Designing a nanobody against an Xcc1710-like domain-containing protein

The target is an Xcc1710-like domain-containing protein, and this sequence may be just one domain of it: MPLNQEHPDYTYALRAADGRHAKVNEQILQQSFILMPDELVEHWPVPSLGQLQPAHMDAVLALNPAVILLGTGERQQFPSTDVLAACLTRGIGLEAMTNAAAARTYNVLASEGRRVALAMIVGG

The binder is a 115-residue nanobody (VHH), which starts as: QVQLQESGGGLVQPGGSLRLSCAASGSISDFQGVGWYRQPPGKQREWVATIIEDGETLYADSVKGRFAISRDNAKNTVYLQMNDLKPEDTAVYYCNAVERFDTSWGQGTQVTVSS

Predicted structure:
Amino acid sequence: MPLNQEHPDYTYALRAADGRHAKVNEQILQQSFILMPDELVEHWPVPSLGQLQPAHMDAVLALNPAVILLGTGERQQFPSTDVLAACLTRGIGLEAMTNAAAARTYNVLASEGRRVALAMIVGG
Amino acid sequence: QVQLQESGGGLVQPGGSLRLSCAASGSISDFQGVGWYRQPPGKQREWVATIIEDGETLYADSVKGRFAISRDNAKNTVYLQMNDLKPEDTAVYYCNAVERFDTSWGQGTQVTVSS
């Protein structure tokens, strides 16, 4: 279901998201990615939650986020404790949710001027 | 945003022990994690230990085997038991709580390990 964002104060808005696709502004992404309000990293080498390792969070943490949203696809799933620990030992939270919920939450936080990073797992 | 108050710091001899407390103004059962950090004199703040919402504990290499982090959800308090203290453990110790979308820090408590 598409998300309606009329006039964002930030560069990258999520227009739609599910387990197979995301629309960032006018761009369709079919592979996992990392998104900040002012930066898009189009390739994040995490094709599924089961393959997510702590080291994959290095690319996300390098963007210096205040909070991380993890989109886990069509269903909410939880990362391993090691992945969560990679964020928490730096004092940064990691919130796992469906891709649709992550997209809505990202847009809200970005519109509030927060340094939110969205790491979205997209299959296919 | 939750308020955090550290206590339990002080002056202690090498080899001694202290227990730090971090009291939260809200329920800590809702926190994703609570950590202890320290800032030695003239150095940057460094991570010490973290307790995650599922109860798993993690420690920096420099404190493994000597420090133990724990929590009491009924008292909304997280503890850092520090044993076999060394002069290099001298620092201001800070508590950090990670809740949904927010992070909170305490004001710090001084630990001094000296003869």
């Amino acid at each position: 279901m598409p998300l309606n964002q009329e006039h964002p104060d930030y560069t990258y808005a999520l227009r739609a998201a599910d387990g197979r696709h995301a629309k960032v502004n006018e761009q369709i992404l079919q592979q996992s990615f990392i998104l900040m309000p002012d930066e898009l990293v189009e390739h994040w080498p995490v094709p599924s939650l089961g393959q997510l390792q702590p080291a994959h969070m290095d690319a996300v943490l390098a963007l210096n986020p205040a909070v991380i949203l993890l989109g886990t696809g069509e269903r909410q799933q939880f990362p391993s404790t090691d992945v969560l620990a990679a964020c928490l030992t730096r004092g940064i939270g990691l919130e796992a949710m469906t891709n649709a919920a992550a997209a809505r939450t990202y847009n809200v936080l970005a519109s509030e001027g927060r340094r939110v990073a969205l790491a979205m797992i997209v299959g296919g | 945003q939750v308020q955090l108050q550290e206590s339990g710091g002080g002056l202690v001899q090498p080899g001694g022990s202290l227990r730090l407390s971090c009291a939260a103004s809200g329920s800590i059962s809702d926190f994703q994690g609570v950590g202890w950090y320290r800032q030695p004199p003239g150095k940057q703040r460094e991570w010490v230990a973290t307790i995650i919402e599922d109860g798993e504990t993690l420690y920096a290499d420099s404190v493994k085997g000597r420090f133990a982090i724990s929590r009491d959800n009924a008292k909304n308090t997280v503890y850092l038991q520090m044993n076999d203290l060394k002069p290099e453990d001298t620092a201001v110790y800070y508590c950090n709580a990670v809740e949904r979308f927010d992070t909170s820090w305490g004001q710090g408590t001084q630990v001094t390990v000296s003869s």

The site takes in a target helix running through Thr81, Ala85, Leu88 and Thr89, a loop at Gly91, a strand bearing Glu95, and nearby Leu69, Thr105, Leu109 and Arg114. Numbering is sequential along each chain, with no antibody scheme applied. All structures and binding changes here are computational predictions, not laboratory observations. Each design makes replacements in the template, meaning the best nanobody so far, and is compared with it.

1. The design carries p.Ile52Leu in CDR2, where Ile52 rests against target Leu84, Ala85 and Leu88. Predicted affinity is lower. Leucine keeps only Leu88, and although the nanobody's Gln32 gains a hydrogen bond to target Glu95, isoleucine's branching seems to fit the helix better.

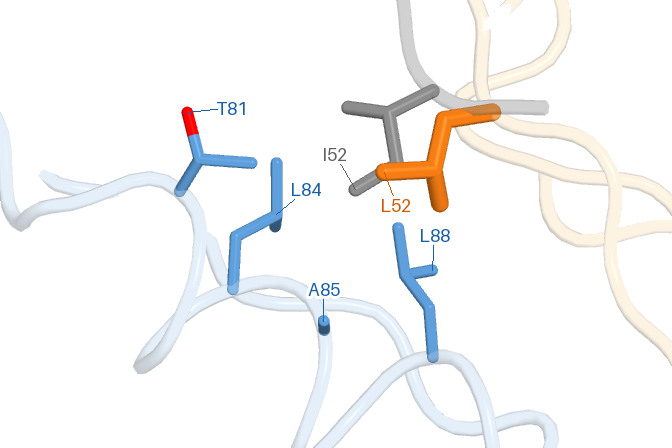
Close-up of p.Ile52Leu by Leu84, Ala85 and Leu88, with the old side chain gray, the new one orange and target residues blue. Each close-up shows one of several predicted models, with close polar atoms joined by dashes; some don't hold up in repeat predictions, and the text doesn't count them.

2. Here p.Ile52His comes with p.Val98Thr in CDR3. Ile52 covers the same helix patch, and Val98 touches target Leu88 and Gly91. Predicted binding is much weaker, and the nanobody cannot be placed reliably. Adding polarity at both positions may spoil the greasy seat around Leu88.

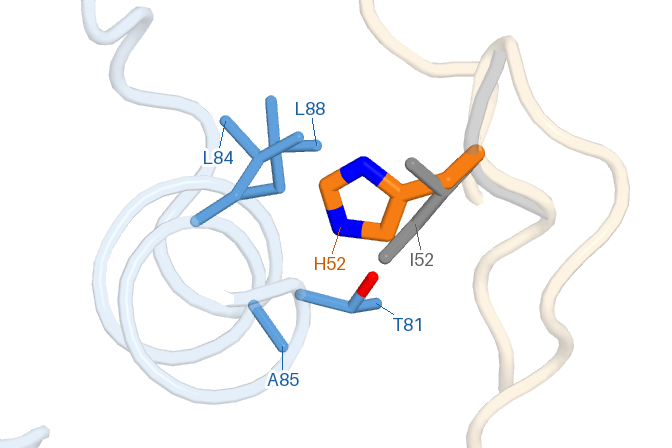
The p.Ile52His replacement, overlaid on the template's pose, near Leu84, Ala85 and Leu88.

3. This design pairs p.Val98Thr with p.Thr103Val. Val98 meets target Leu88 and Gly91, while Thr103 hydrogen-bonds to the Gly91 backbone. Predicted affinity decreases sharply. Thr98 retains only Leu88, Val103 has no hydroxyl to make the bond, and the nanobody's Arg100 loses its salt bridge to target Glu95. Either replacement could be responsible.

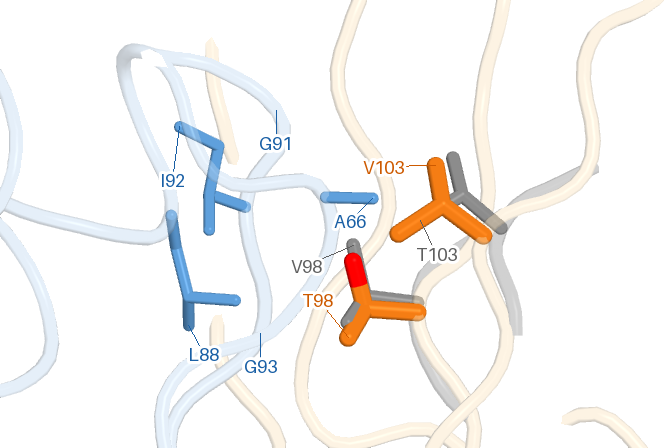
Replacements p.Val98Thr and p.Thr103Val beside Ala66, Leu88 and Gly91.

4. In CDR1, p.Gln32Asp replaces a glutamine that touches target Leu84, Leu88, Gly93 and Leu94 and hydrogen-bonds to the Leu94 backbone. The result is weaker predicted binding. Aspartate gives up those contacts and sits near target Glu95, where the like charges probably repel.

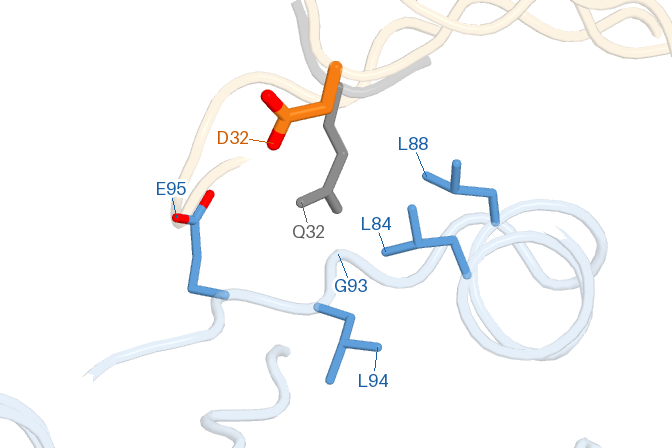
The p.Gln32Asp replacement with Leu88, Leu94 and Glu95.

5. The replacements are p.Asp30Ser and p.Leu58Tyr. Asp30 has no stable target contact, and Leu58 leans on target Ala85. Predicted affinity increases, and this becomes the template. Ser30 also stays clear, while Tyr58 keeps Ala85 and hydrogen-bonds to target Asp82. The nanobody's Gln32 now bonds to target Glu95, and its Thr50 meets Leu88. The added contacts may help, but so might removing the charge at 30.

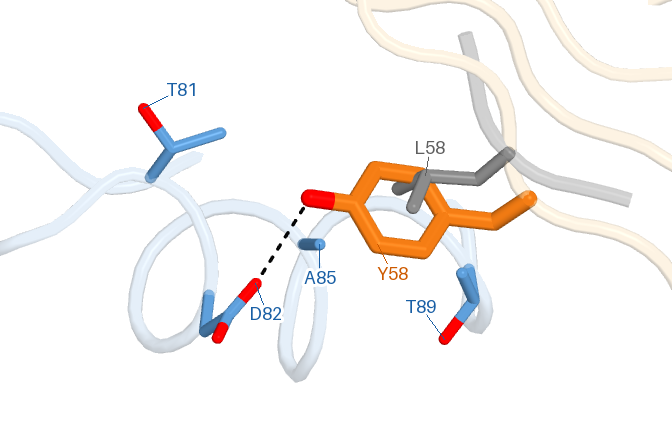
The p.Leu58Tyr replacement facing Thr81, Asp82 and Ala85.

6. Next come p.Asp54Glu and p.Asp102Gln. Asp54 hydrogen-bonds to target Thr81, and Asp102 forms a salt bridge with target Arg114. Predicted affinity is about the same, so the template stays. Glu54 only grazes Leu84, and Gln102 only grazes Arg114. The nanobody's Glu56 takes over the Thr81 bond, though close to the like charge of target Asp82. Neither original interaction looks essential.

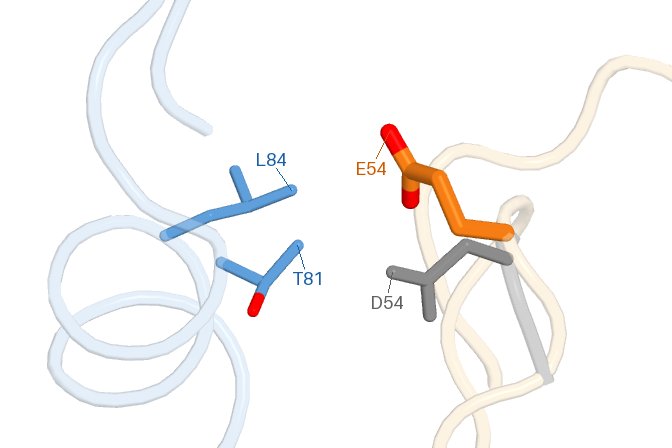
The p.Asp54Glu replacement near Thr81 and Leu84.

7. With p.Gly33Asp, a side chain is added where glycine just brushes target Leu88. Predicted affinity is far lower, and no dependable binding arrangement emerges. There may be no room for a charged group beside this leucine, or CDR1 may need glycine's backbone freedom.

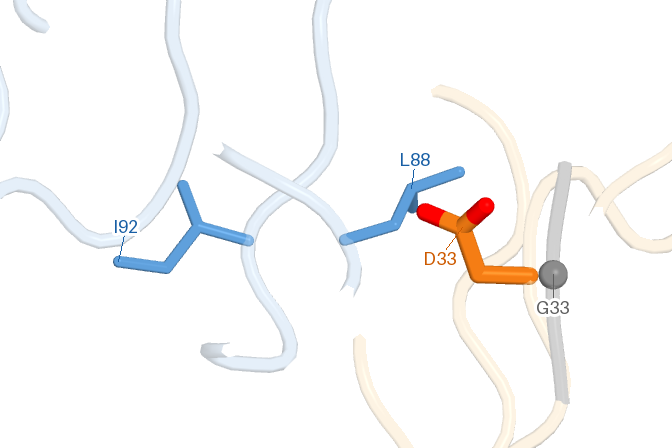
The p.Gly33Asp replacement, overlaid on the template's pose, by Leu88 and Ile92.

8. CDR3 receives p.Arg100His and p.Phe101Tyr. Arg100 forms a salt bridge with target Glu95. Phe101 lies against Glu95, Thr105 and Leu109, and its backbone bonds to Arg114. Predicted binding is essentially unchanged, and neither is kept. His100 hydrogen-bonds to Glu95 as the nanobody's Gln32 lets go of it, and Tyr101 preserves the ring's contacts while adding Leu69. Both seem to do much the same job as before.

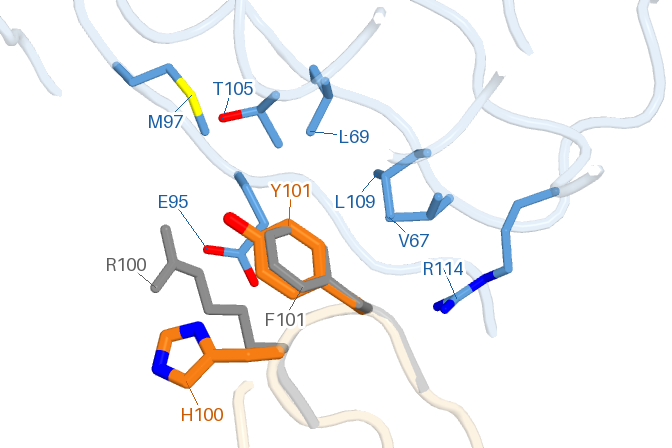
Replacements p.Arg100His and p.Phe101Tyr among Leu69, Glu95, Leu109 and Arg114.

9. This design has p.Gln32Arg alone. In the template, Gln32 touches target Leu88 and hydrogen-bonds to Glu95 and the Leu94 backbone. Predicted binding is stronger, and Arg32 is carried forward. It trades those contacts for a salt bridge with Glu95. Together with the aspartate result, this suggests that the position benefits from a charge opposite to the target's.

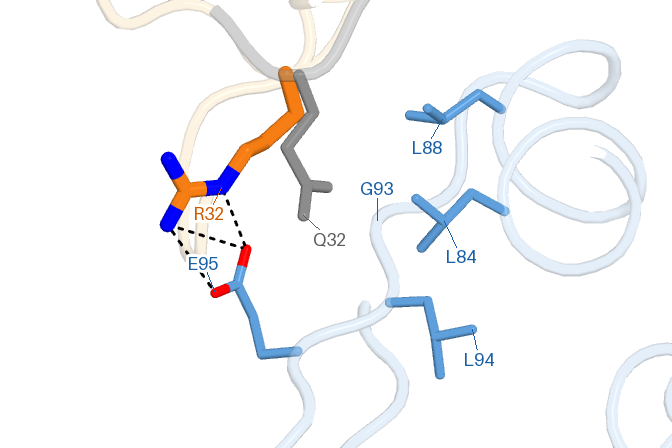
The p.Gln32Arg replacement beside Leu88, Leu94 and Glu95.

10. Here p.Arg100Phe joins p.Thr103Ile, replacing a salt-bridge partner of target Glu95 and the hydroxyl bonded to the Gly91 backbone. Predicted affinity decreases steeply. Phe100 touches Glu95 without pairing with its charge, Ile103 merely skims the Gly91 loop, and the nanobody's Phe101 loses contact with Glu95. The missing polar bonds are the likely cost, though their shares are unknown.

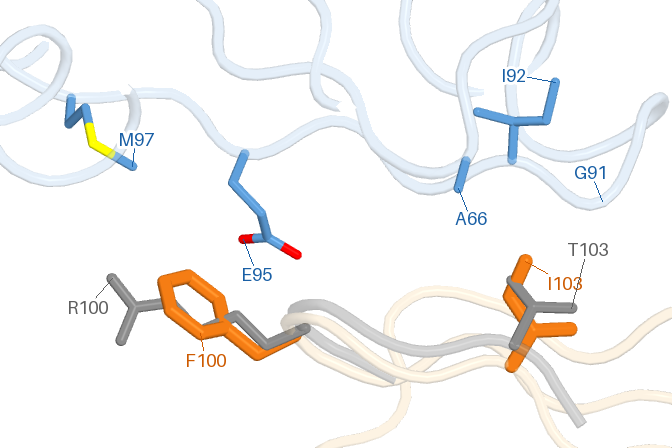
Replacements p.Arg100Phe and p.Thr103Ile near Gly91, Ile92 and Glu95.

11. The replacement p.Arg32Ile falls on the CDR1 arginine that pairs with target Glu95. Predicted affinity is much lower. Isoleucine settles against target Leu84 and Leu88, but this hydrophobic contact apparently cannot make up for the salt bridge.

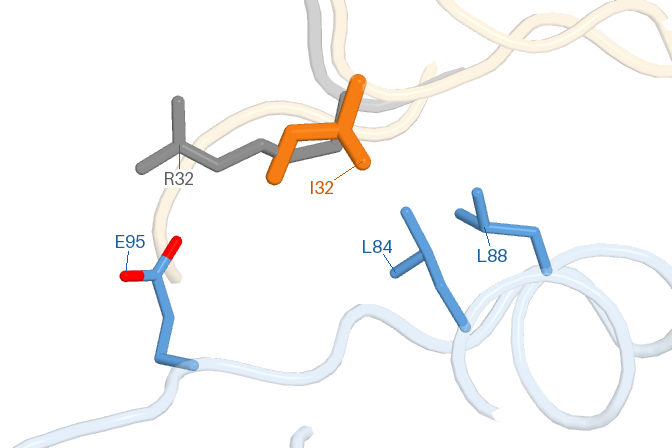
The p.Arg32Ile replacement with Leu84, Leu88 and Glu95.

12. In CDR2, p.Thr50Ser takes a methyl group from a residue that sits against target Leu88 and Thr89. Predicted binding is weaker. Serine hardly reaches either one, so the methyl probably fills useful space against the helix.

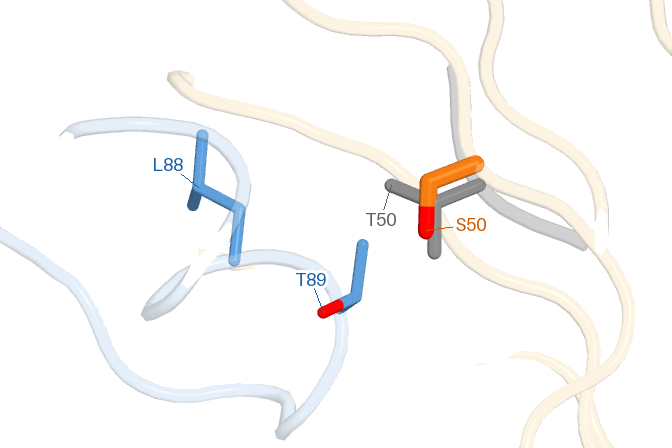
The p.Thr50Ser replacement next to Leu88 and Thr89.

13. This design combines p.Arg32Tyr and p.Gly33Glu. Arg32 pairs with target Glu95, and Gly33 lies lightly against Leu88. Predicted affinity is far lower, with no trustworthy model of the complex. Losing the positive charge and crowding position 33 each resemble an earlier setback, so both may contribute.

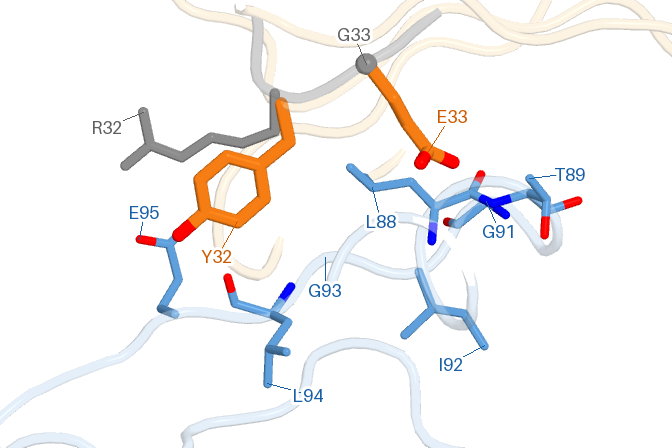
Replacements p.Arg32Tyr and p.Gly33Glu, overlaid on the template's pose, near Leu88 and Glu95.

14. The pair is p.Thr50Asn and p.Ile52Leu. Thr50 contacts target Leu88 and Thr89, and Ile52 now contacts Thr81 and Leu88. Predicted affinity decreases. Asn50 hydrogen-bonds to the Leu88 backbone and keeps Thr89, Leu52 meets Ala85 and Leu88, and the nanobody's Tyr37 settles against Thr89. These contacts do not explain the loss, but Leu52 was unfavorable alone and may account for it.

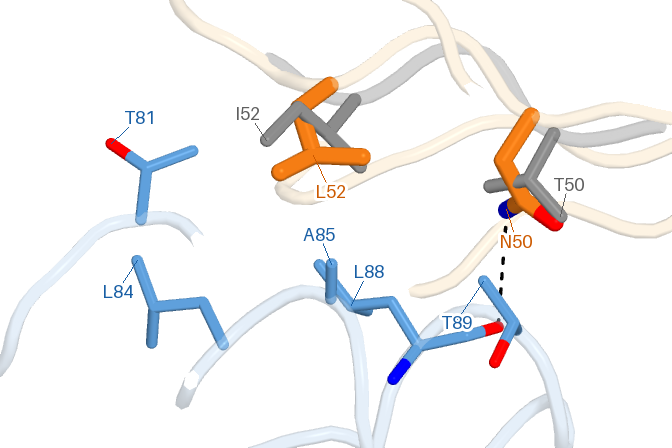
Replacements p.Thr50Asn and p.Ile52Leu along Thr81, Ala85, Leu88 and Thr89.

15. Two acidic residues change in p.Glu56Ser and p.Asp102Phe. Glu56 rests on target Thr81, and Asp102 forms the salt bridge with Arg114. Predicted affinity is higher, making this the template. Ser56 scarcely touches Thr81, and Phe102 lies against Arg114. The nanobody's Tyr37, Ile52 and Phe101 gain contact with target Thr89, Ala85 and Leu69, respectively. A ring against arginine could help, as could less negative charge near target Asp82, and the two are not separated.

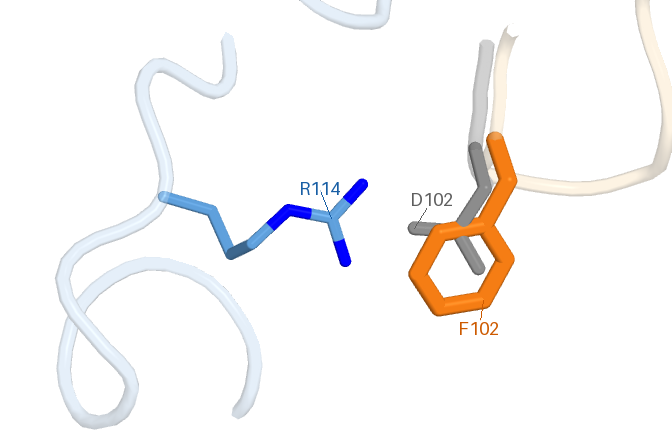
The p.Asp102Phe replacement beside Arg114.

16. With p.Phe102Tyr, the ring lying against target Arg114 gains a hydroxyl. Predicted affinity holds about level, so Phe102 stays. Tyrosine keeps the contact and adds a hydrogen bond to Arg114, which may only replace bonds to water.

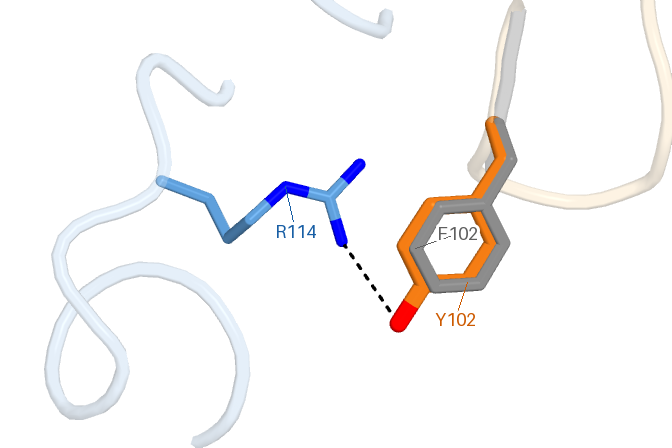
The p.Phe102Tyr replacement beside Arg114.

17. This design takes p.Tyr58Leu together with p.Phe102Tyr. Tyr58 touches target Thr81 and Ala85 and hydrogen-bonds to Asp82, while Phe102 meets Arg114. Predicted binding shows little change, and the template stands. Leu58 keeps only Ala85, Tyr102 again bonds to Arg114, and the nanobody's Thr50 loses target Leu88. Since Tyr102 alone made little difference, Tyr58 seems dispensable here, which cautions against crediting it for design 5.

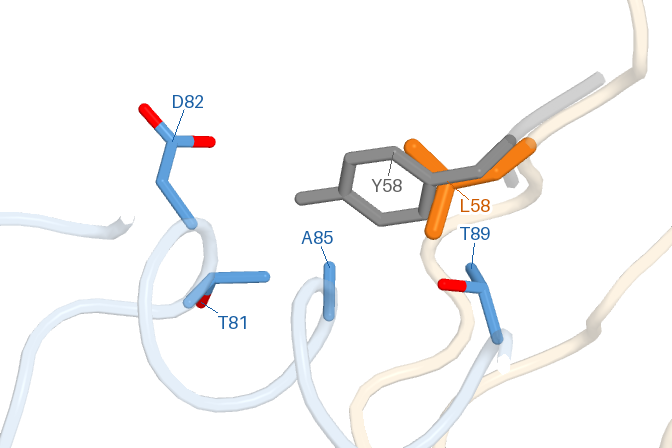
The p.Tyr58Leu replacement facing Thr81, Asp82 and Ala85.

18. The replacements are p.Gly33Thr and p.Phe101Thr. Gly33 brushes target Leu88, while Phe101 lies among Leu69, Glu95, Thr105 and Leu109 and bonds to Arg114 through its backbone. Predicted binding is far weaker, and the nanobody's position becomes uncertain. Threonine probably underfills the ring's space, but the side chain at 33 might be enough to cause the loss.

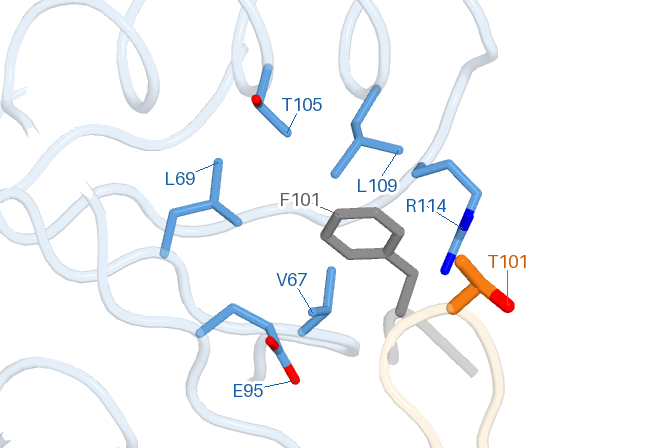
The p.Phe101Thr replacement, overlaid on the template's pose, among Leu69, Glu95, Thr105 and Leu109.

The best overall is design 15, carrying p.Asp30Ser, p.Gln32Arg, p.Glu56Ser, p.Leu58Tyr and p.Asp102Phe. Its interface is modelled with confidence, and its predicted affinity is much higher than at the start. Its sequence is: QVQLQESGGGLVQPGGSLRLSCAASGSISSFRGVGWYRQPPGKQREWVATIIEDGSTYYADSVKGRFAISRDNAKNTVYLQMNDLKPEDTAVYYCNAVERFFTSWGQGTQVTVSS

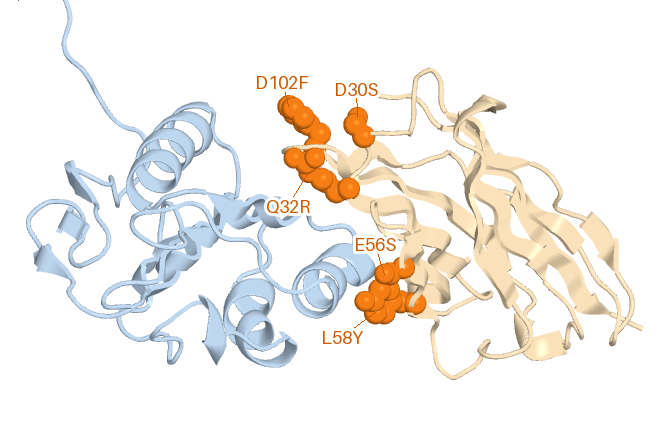
The final complex, with the target pale blue, the nanobody pale orange and the side chains that differ from the start as orange spheres.

The predictions favor positive or hydrogen-bonding partners for target Glu95: arginine at nanobody position 32, and arginine or perhaps histidine at 100. Around target Leu88 they favor the compact, branched Thr50 and Ile52, and probably Val98, with glycine left at 33. Framework Tyr37 and Trp47, never varied, meet target Thr89, and Tyr37 also bonds to the nearby backbone.

In CDR3, the favored pattern is an aromatic ring at 101 against target Leu69, Thr105 and Leu109, and Thr103 bonding to the Gly91 backbone, although both were changed only alongside other positions. Phenylalanine and tyrosine serve about equally at 102 against target Arg114, and positions 54 and 58 look tolerant. The predictions argue against acidic or purely hydrophobic residues at 32, adding a side chain at 33, shrinking Thr50, leucine at 52, and stripping polar groups from the contacts with target Glu95 and Gly91.